# Antibody Fv design against an Aeromonas RT0821/Lpp0805 family surface protein

The starting design was an antibody Fv set against an Aeromonas surface protein of the RT0821/Lpp0805 family, or possibly one domain of it.

Target: MMRTLIPLLALWLAACANQNQPPLYQEMNEADVRLANQTLQQALQERSKGETLTWSNVENRHFGSITPLRTFRQQSGLYCRDYREDLYIGTRHQTWQDTACRHHSGRWLPLRG

Starting Fv: VH: EVQLVESGGGLVQPGGSLRLSCAASGFTLSNYDMNWVRQAPGKGLEWVSYIRSVSGLIYYADSVKGRFTISRDNAKNSLYLQMNSLRAEDTAVYYCAREGYLVYYGPYIFALDYWGQGTLVTVSS VL: DIVMTQSPLSLPVTPGEPASISCRSSQSLLFLNIYTFLDWYLQKPGQSPQLLIYLASNRASGVPDRFSGSGSGTDFTLKISRVEAEDVGVYYCMQSLKPPTFGQGTRLEIK

Predicted complex (target, then binder):
């Protein structure tokens, strides 16, 4: 849990620098989420480090991408991959990095859950 | 509205074959992981098979491996279960069921969120 | 295979009273220290199963808040804070850490 502390003495600057913008993924609809999840699964299963896979929702023009990074094995023997995710909604863009590990069923599950 | 409608059940002799169908509406079937689950009369639930939407990976319960084949037809928005070498213990209501997606910004994942009404298969001499 | 064991198998309840159903797995269902692959389903008389709880403790859409799931590792509990007549049916736990397996079911009845 990350908490942002706003100094009392910076009330005017805090108003102008309000960083409590909702994460962009909260504006994704069901089709966006489905496309993003399919892209994650396919990229981590099939793509090499640095090989970006994109998705696009033609109905609302939202789009994003998954870029696999390093692949590694946990001490348990479980395969994991770091990846970067990009999301574009209108003129706004956000990027994240996360790690996902491969479940026995073949699905890749992010650690941020 | 999401709906799943199974068909193709019936009475069949041991050693026979039967093909079950599951027609999906309200969603694109090939975008979801799909399952067959069965329930013998008066008994509990037993998972039978699934097919993954992205990878196409297919898994079967040990009790049906080598006899049952799951498949889908995207053009007909339908899931199938081909059942060969049927045995009395295969007698059951067969449900098709959809898996929900992982919502990687929330906890909605890997559960069978929609089920059909089921179709009865009776294997009897 | 992971064996799922439910208790009790039959649970008569007076309407308005709480109910509790136990589910135990033969191995831990915890994955990545985050995901507990345990779901609960209700099959009402004459109906197909419906999802109640996923990942041990999350209520499915439309499920009343009188239903709650808890537990971790190998021991899980479904609780109904106040049983209503519409809650009658058979409750199943299911694991999906490995190829799915269900518990035997718990029949909840109004006495």
């Amino acid at each position: 849990m990350m908490r942002t502390l706003i100094p009392l003495l910076a009330l005017w600057l805090a108003a102008c620098a309000n960083q409590n913008q909702p994460p962009l993924y909260q504006e994704m609809n069901e089709a966006d989420v489905r496309l993003a999840n399919q892209t994650l699964q396919q990229a981590l299963q099939e793509r090499s480090k640095g090989e970006t896979l994109t998705w696009s929702n033609v109905e609302n023009r939202h789009f994003g991408s998954i870029t696999p990074l390093r692949t590694f094995r946990q001490q348990s023997g479980l395969y994991c991959r770091d990846y970067r995710e990009d999301l574009y909604i209108g003129t706004r863009h956000q990027t994240w990095q996360d790690t996902a590990c491969r479940h026995h069923s073949g699905r890749w599950l992010p650690l941020r859950g | 509205e999401v709906q799943l409608v199974e068909s193709g059940g019936g009475l069949v002799q041991p050693g026979g074959s039967l093909r079950l169908s599951c027609a999906a509406s309200g969603f694109t079937l090939s975008n979801y992981d799909m399952n067959w689950v069965r329930q013998a009369p008066g008994k509990g639930l037993e998972w039978v098979s699934y097919i993954r939407s992205v990878s196409g990976l297919i898994y079967y319960a040990d009790s049906v491996k080598g006899r049952f084949t799951i498949s889908r037809d995207n053009a007909k928005n339908s899931l199938y279960l081909q059942m060969n070498s049927l045995r009395a213990e295969d007698t059951a209501v067969y449900y098709c069921a959809r898996e929900g997606y992982l919502v990687y910004y929330g906890p909605y994942i890997f559960a069978l969120d929609y089920w059909g009404q089921g179709t009865l298969v009776t294997v009897s001499s | 295979d992971i064996v799922m064991t439910q208790s009790p198998l039959s649970l008569p309840v007076t309407p308005g009273e709480p109910a509790s159903i136990s589910c135990r797995s033969s191995q831990s269902l915890l994955f990545l220290n985050i995901y507990t692959f345990l779901d609960w389903y209700l099959q009402k008389p004459g109906q197909s199963p419906q999802l109640l709880i996923y990942l041990a403790s999350n209520r499915a859409s439309g499920v009343p808040d009188r239903f709650s799931g808890s537990g971790s590792g190998t021991d899980f509990t479904l609780k109904i804070s106040r049983v209503e007549a519409e809650d009658v049916g058979v409750y199943y736990c299911m694991q999906s850490l490995k190829p799915p397996t269900f518990g035997q079911g718990t029949r909840l009845e109004i006495k």

All structures and binding effects here were computed, not measured. Numbering is sequential along each chain. Antibody residues carry VH or VL, and unprefixed residues belong to the target.

VH lay against helical Arg34 and Gln38 and reached strand residues Glu85 and Arg107, the latter forming salt bridges with VH Asp33 and VH Glu99. VL covered His103 and the hydrophobic Leu78, Cys101, Leu109 and Leu111. Each variant was compared with the parent sequence, the best design up to that point.

## VH Asp33Asn + VH Tyr59Phe + VL Leu32Tyr + VL Tyr35Leu

VH Asp33 paired with Arg107, VH Tyr59 grazed His104, VL Leu32 touched Cys101 and Leu111, and VL Tyr35 hydrogen-bonded to the Pro110 backbone. The variant was expected to hurt binding badly. No reliable pose emerged, though removing the charge and the hydrogen-bonding side chain may have contributed.

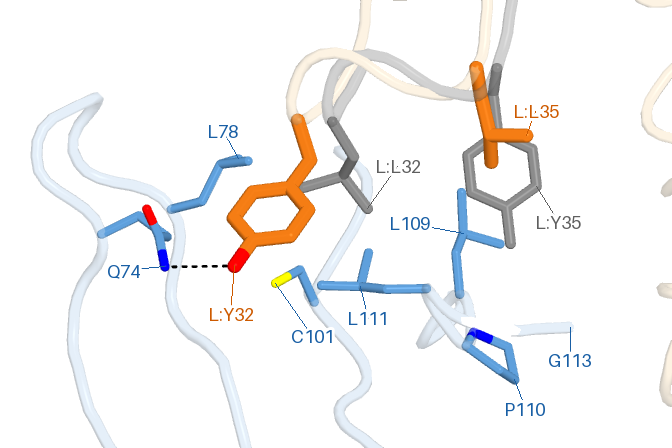
VL Leu32Tyr + VL Tyr35Leu near Cys101, Pro110 and Leu111, with old side chains gray, new ones orange and target residues blue. The close-ups each come from a single predicted structure, whose polar contacts are dashed; the description keeps to bonds found in a majority of the models.

## VH Tyr32Leu + VH Asp33Glu + VH Tyr104Lys + VL Phe37His

In order, the original residues contacted Arg34, Arg107, Ala36 with Glu85, and His103 with Leu109. Predicted binding was about unchanged. VH Glu33 kept the salt bridge, VH Lys104 stayed against Glu85 and VL His37 against His103, perhaps enough to offset the contacts lost. The parent sequence stayed.

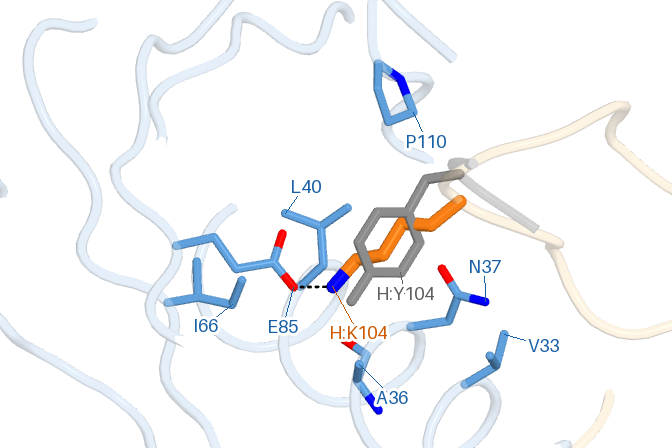
VH Tyr104Lys near Ala36 and Glu85.

## VH Gly100Ser + VH Tyr105Val + VL Ile34Met + VL Ser96Pro

In CDR-H3, VH Gly100 had no stable contact, while VH Tyr105 met Tyr25 and Glu85. VL Ile34 touched Leu111, and the VL Ser96 backbone bonded to His103. Together the replacements were expected to hurt severely. The pose became uncertain, possibly because replacing glycine and introducing proline restricted the loops.

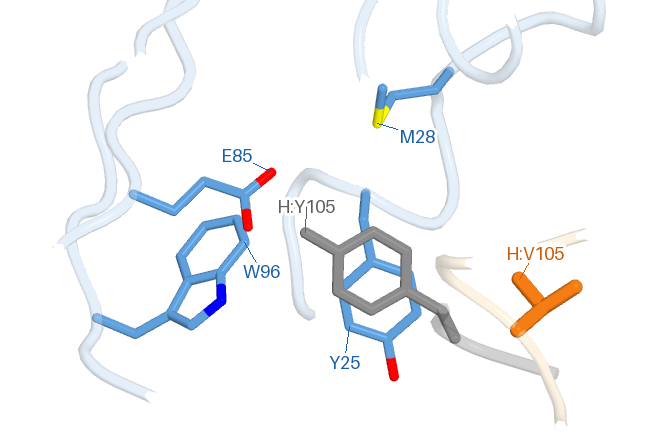
VH Tyr105Val near Tyr25 and Glu85.

## VH Arg52Asn + VL Leu32Val

VH Arg52, in CDR-H2, sat against the likewise positive Arg107, and VL Leu32 against Cys101 and Leu111. This pair was expected to help and entered the parent sequence. VH Asn52 hydrogen-bonded to the Ser105 backbone, while VL Val32 preserved the leucine's contacts. Relieved charge repulsion was the likeliest reason, although neither replacement was tested alone.

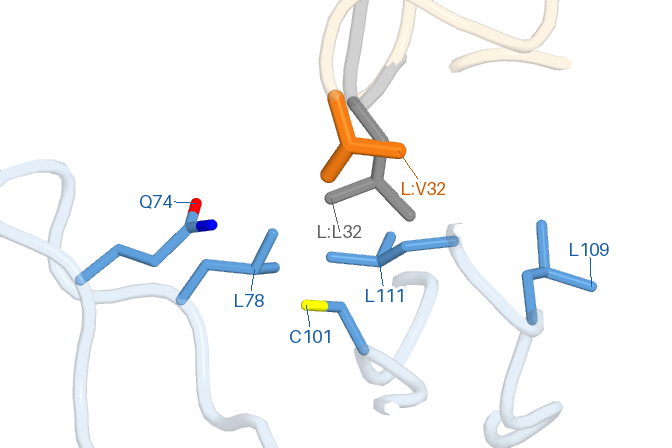
VL Leu32Val near Cys101 and Leu111.

## VL Ile34Arg + VL Lys98Glu

VL Ile34 rested on Leu111, and VL Lys98 bonded to His104 through its backbone. The variant was expected to make little difference and was not kept. Both interactions survived, the backbone bond despite charge reversal, and VL Arg34 added a hydrogen bond to the Pro110 backbone without evident benefit.

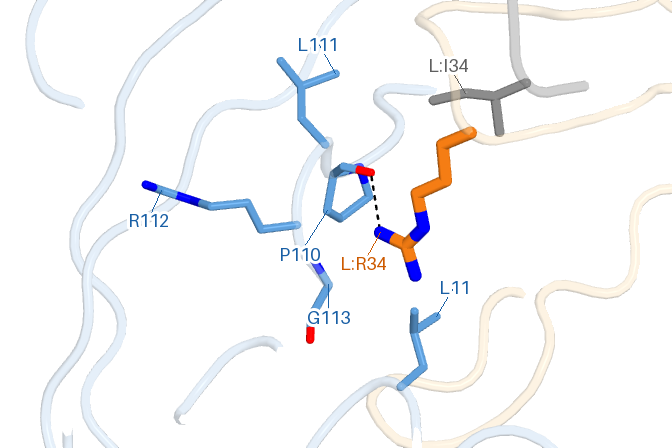
VL Ile34Arg near Pro110 and Leu111.

## VH Asp33Glu + VL Val32Phe + VL Lys98Arg

These positions held Arg107, Cys101 with Leu111, and His104, respectively. The combination was expected to hurt. The salt bridge persisted and VL Phe32 also reached Gln74 and Leu78, but VL Arg98 lost the backbone bond. VH Glu33 had appeared tolerable earlier, so suspicion fell on the bulkier VL side chains.

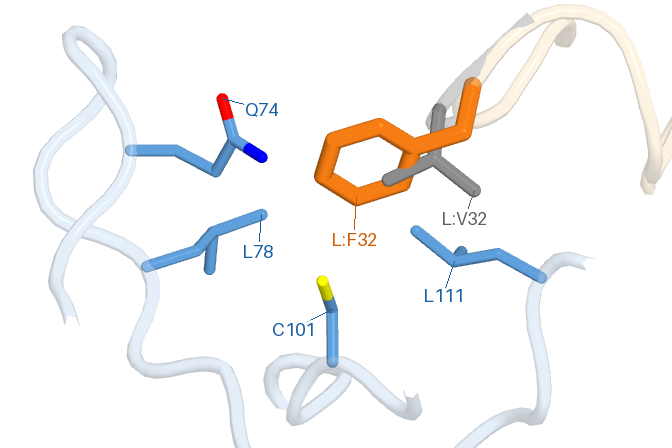
VL Val32Phe near Gln74, Leu78, Cys101 and Leu111.

## VH Gly100Glu + VH Gly106Arg + VL Phe31Val

The VH Gly100 backbone now bonded to Arg107, VH Gly106 made no lasting contact, and VL Phe31, in CDR-L1, covered Leu78, His103 and Leu109. A large loss of binding was predicted. VH Glu100 gained a salt bridge with Arg34, but VL Val31 only brushed Leu78. Losing the ring and the flexible glycines probably outweighed that gain.

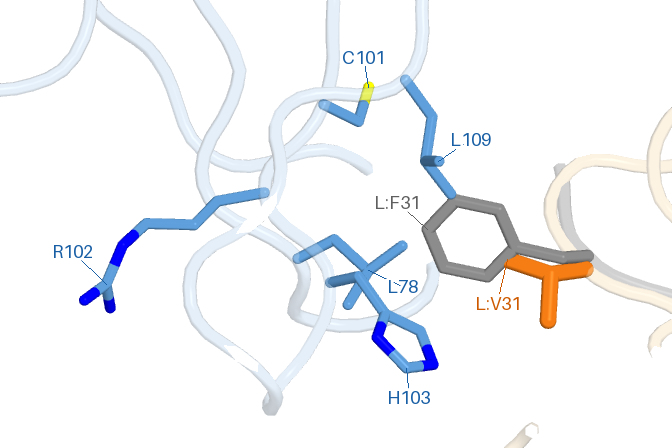
VL Phe31Val near Leu78, His103 and Leu109.

## VH Tyr50Asp + VH Gly100Trp + VL Phe31Val

VH Tyr50 lay against Ser105 and bonded to its backbone, VH Gly100 bonded to Arg107, and VL Phe31 covered the patch around Leu109. This set was expected to hurt greatly. With no trustworthy pose, lost aromatic packing and crowding by tryptophan remained only possible explanations.

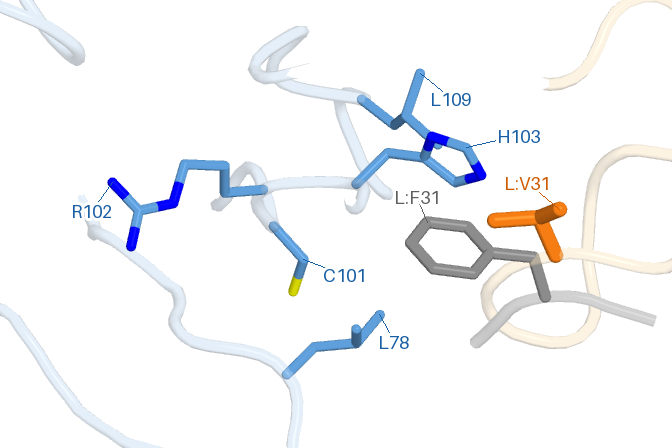
VL Phe31Val near Leu78, Cys101, His103 and Leu109.

## VH Asn31Asp + VH Tyr101Pro + VH Tyr104Pro + VL Phe31Leu

VH Asn31 touched Gln38, VH Tyr101 Arg34, and VH Tyr104 Ala36 and Glu85. VL Phe31 spanned Leu78, His103 and Leu109. The replacements were expected to hurt. Although VH Asp31 formed a salt bridge with Arg34, the prolines and leucine made faint contact at most, suggesting that an added ion pair could not replace the aromatic packing.

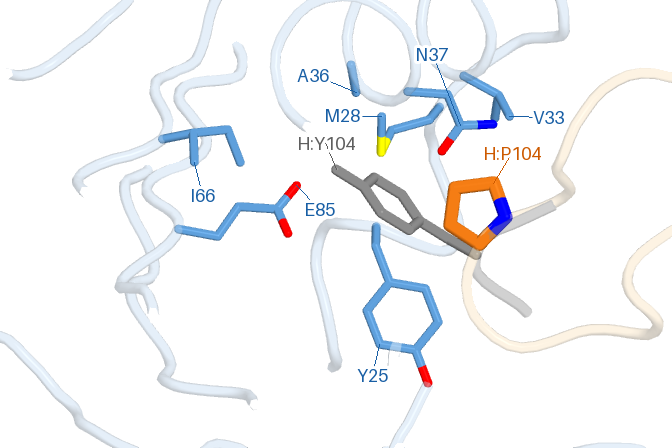
VH Tyr104Pro near Val33, Asn37 and Glu85.

## VH Ser55Asn + VL Phe37Ile

VH Ser55 contacted Gln45, and VL Phe37 contacted His103 and Leu109. Binding was expected to suffer. VH Asn55 retained Gln45, whereas VL Ile37 merely skimmed His103. Since histidine had seemed acceptable there, a flat ring may matter more than hydrophobicity.

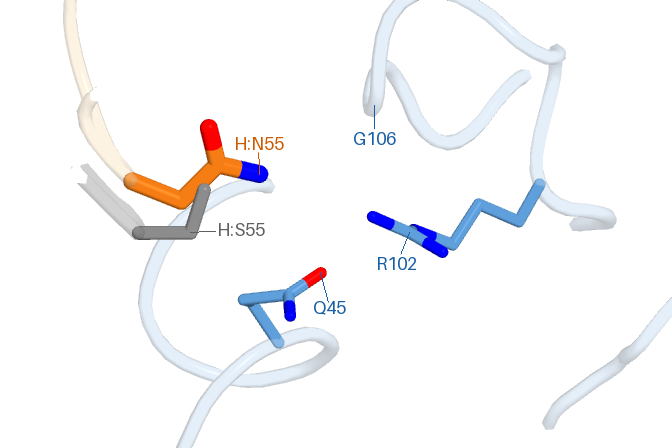
VH Ser55Asn near Gln45.

## VH Tyr105Ser + VH Phe110Gln

VH Tyr105 leaned on Tyr25, and VH Phe110 on Arg107. The pair was expected neither to help nor to hurt, leaving the parent sequence in place. Both new residues made only marginal contact, while VH Tyr104 picked up Trp96. Apparently neither ring was essential in this setting.

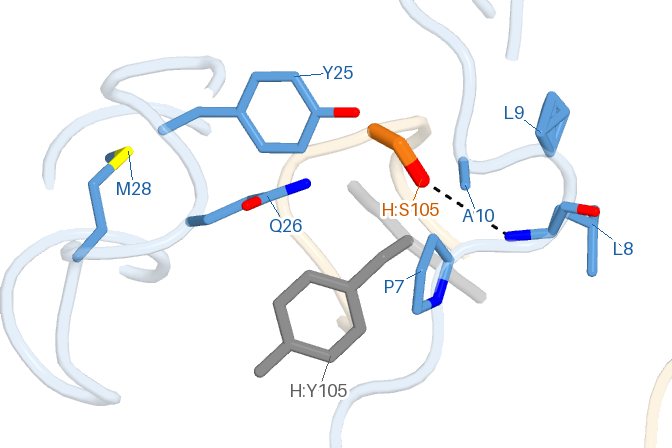
VH Tyr105Ser near Tyr25 and Met28.

## VH Val54Tyr + VH Ser55Asp + VH Phe110Tyr + VL Leu97Ile

VH Val54 and VH Ser55 lined the helix at Gln41, Gln42 and Gln45. VH Phe110 touched Arg107, and the VL Leu97 backbone bonded to His103 and His104. This variant was expected to hurt. VH Tyr54 reached Gly106 and Arg107 but left Gln41 and Gln42, and the VL backbone bonds disappeared. A looser fit along the helix was one plausible cause.

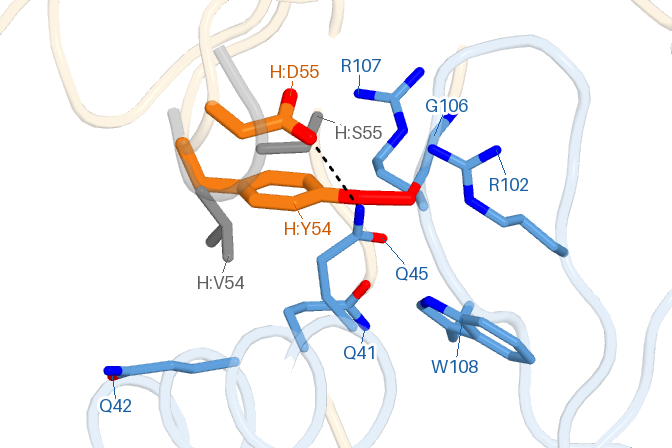
VH Val54Tyr + VH Ser55Asp near Gln41, Gln45, Gly106 and Arg107.

## VH Tyr101Phe + VL Phe31Tyr

VH Tyr101 lay on Arg34, and VL Phe31 on Leu78, His103 and Leu109. Moving a hydroxyl between these positions was expected to hurt. VH Phe101 shifted to Asn37, while VL Tyr31 kept its packing and added hydrogen bonds to the Arg102 and His103 backbone. The contacts did not clearly explain the decline.

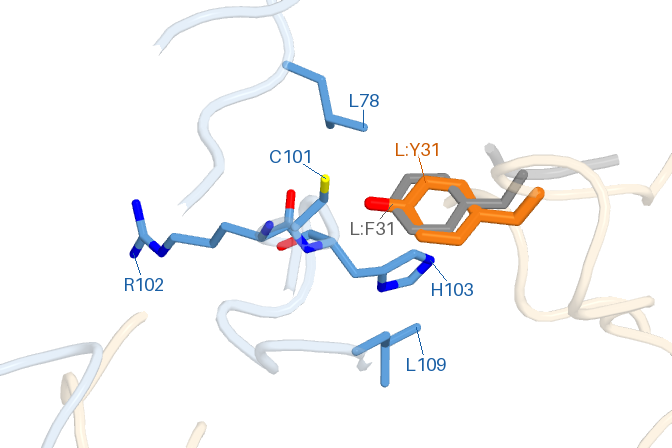
VL Phe31Tyr near Arg102, His103 and Leu109.

## VH Glu99Asp + VH Tyr101Phe + VH Tyr108Ser + VL Lys98Tyr

VH Glu99 now touched Arg107 without a salt bridge, VH Tyr101 touched Arg34, VH Tyr108 had no regular partner, and VL Lys98 bonded to His104. The set was expected to help and was carried forward. VH Asp99 formed a salt bridge with Arg107, VH Phe101 settled against Gln41, Arg107 and Leu109, and VL Tyr98 covered His103 through Ser105. Fuller enclosure of Arg107 probably contributed, but VH Phe101 had also appeared in a weaker variant, so any benefit from it seemed context-dependent.

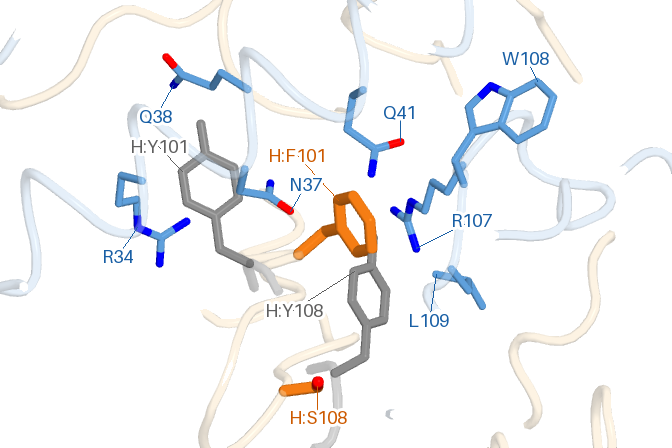
VH Tyr101Phe + VH Tyr108Ser near Arg34, Gln41, Arg107 and Leu109.

## VH Tyr105Lys + VH Pro107Ser + VH Ile109Glu

VH Tyr105 contacted Tyr25 and Trp96, while the other two CDR-H3 residues had no consistent partners. These replacements were expected to help and joined the parent sequence. VH Lys105 kept the aromatic neighbors and paired with Glu85, VH Glu109 paired with Arg34, and the loop gained backbone bonds to Gly113. Complementary charge without sacrificed packing was the likely advantage, with VH Ser107 perhaps freeing the loop.

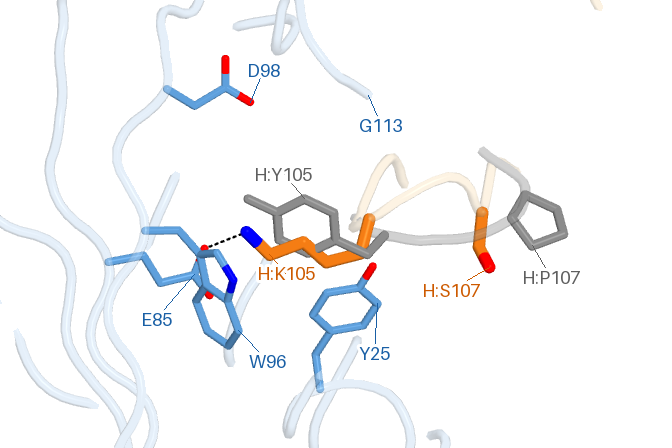
VH Tyr105Lys + VH Pro107Ser near Tyr25, Glu85, Trp96 and Gly113.

## VH Val54Glu + VH Gly100Ala + VH Leu102Pro + VH Phe110Asp

VH Val54 met Gln41, Gln42 and Gln45, VH Gly100 grazed Arg34, VH Leu102 touched Val33, Arg34 and Asn37, and VH Phe110 touched Leu109. The variant was expected to hurt substantially. VH Glu54 retained only Gln41, the other replacements largely disengaged, and VH Asp33 and VH Asp99 lost their packing against Arg107. A distorted CDR-H3 could account for much of this.

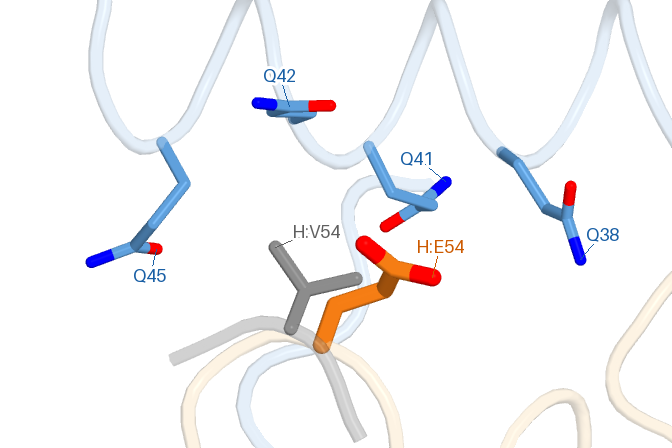
VH Val54Glu near Gln41, Gln42 and Gln45.

## VH Leu57Ile + VH Phe101Leu

VH Leu57 lightly touched the region from Arg102 to Gly106, and VH Phe101 spanned Gln41, Arg107 and Leu109. These conservative changes were expected to hurt. VH Ile57 remained peripheral, VH Leu101 held only Arg107, and the VH Gly106 bond to Gly113 vanished. Leucine probably could not fill the ring's space.

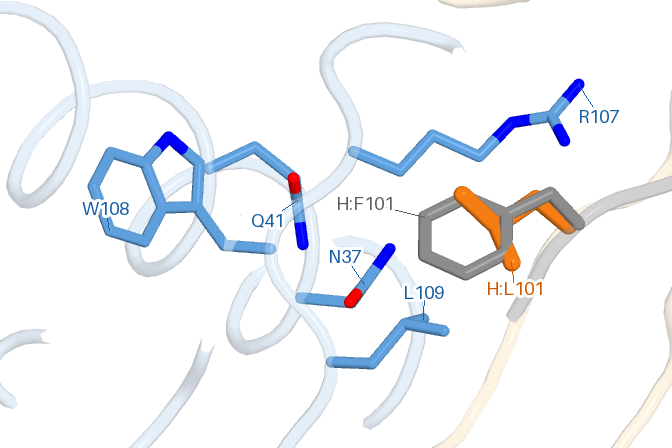
VH Phe101Leu near Gln41, Arg107 and Leu109.

## The resulting design

The best design carried VH Arg52Asn + VH Glu99Asp + VH Tyr101Phe + VH Tyr105Lys + VH Pro107Ser + VH Tyr108Ser + VH Ile109Glu + VL Leu32Val + VL Lys98Tyr. Its interface was modelled confidently, and it was predicted to bind far better than the start.

Final Fv: VH: EVQLVESGGGLVQPGGSLRLSCAASGFTLSNYDMNWVRQAPGKGLEWVSYINSVSGLIYYADSVKGRFTISRDNAKNSLYLQMNSLRAEDTAVYYCARDGFLVYKGSSEFALDYWGQGTLVTVSS VL: DIVMTQSPLSLPVTPGEPASISCRSSQSLLFVNIYTFLDWYLQKPGQSPQLLIYLASNRASGVPDRFSGSGSGTDFTLKISRVEAEDVGVYYCMQSLYPPTFGQGTRLEIK

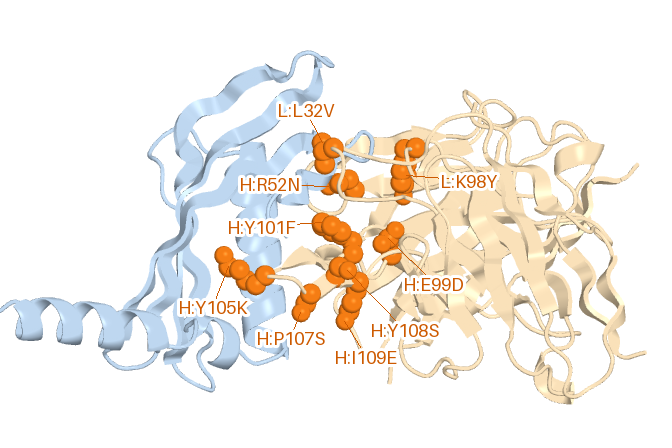
The final complex, with the target pale blue, the binder pale orange and side chains differing from the start as orange spheres.

## What the predictions favored

The predictions favored matched charges: acids at VH 33 and VH 99 with neutral VH Asn52 around Arg107, VH Glu109 opposite Arg34, and VH Lys105 opposite Glu85. They favored rings at VL 31, VL 35, VL 37, VL 98 and VH 101 over the surface around His103 and Leu109. Compact hydrophobic residues suited VL 32 beside Leu111, and VH 54 and VH 102 against the helix.

Every variant replacing VH Gly100 fared much worse, and every one replacing VL Phe31 also declined. Bulk at VL 32 and new prolines in contacting loops likewise looked best avoided, and extra polar bonds did not rescue lost packing. Because replacements always came in groups, these preferences remain inferences.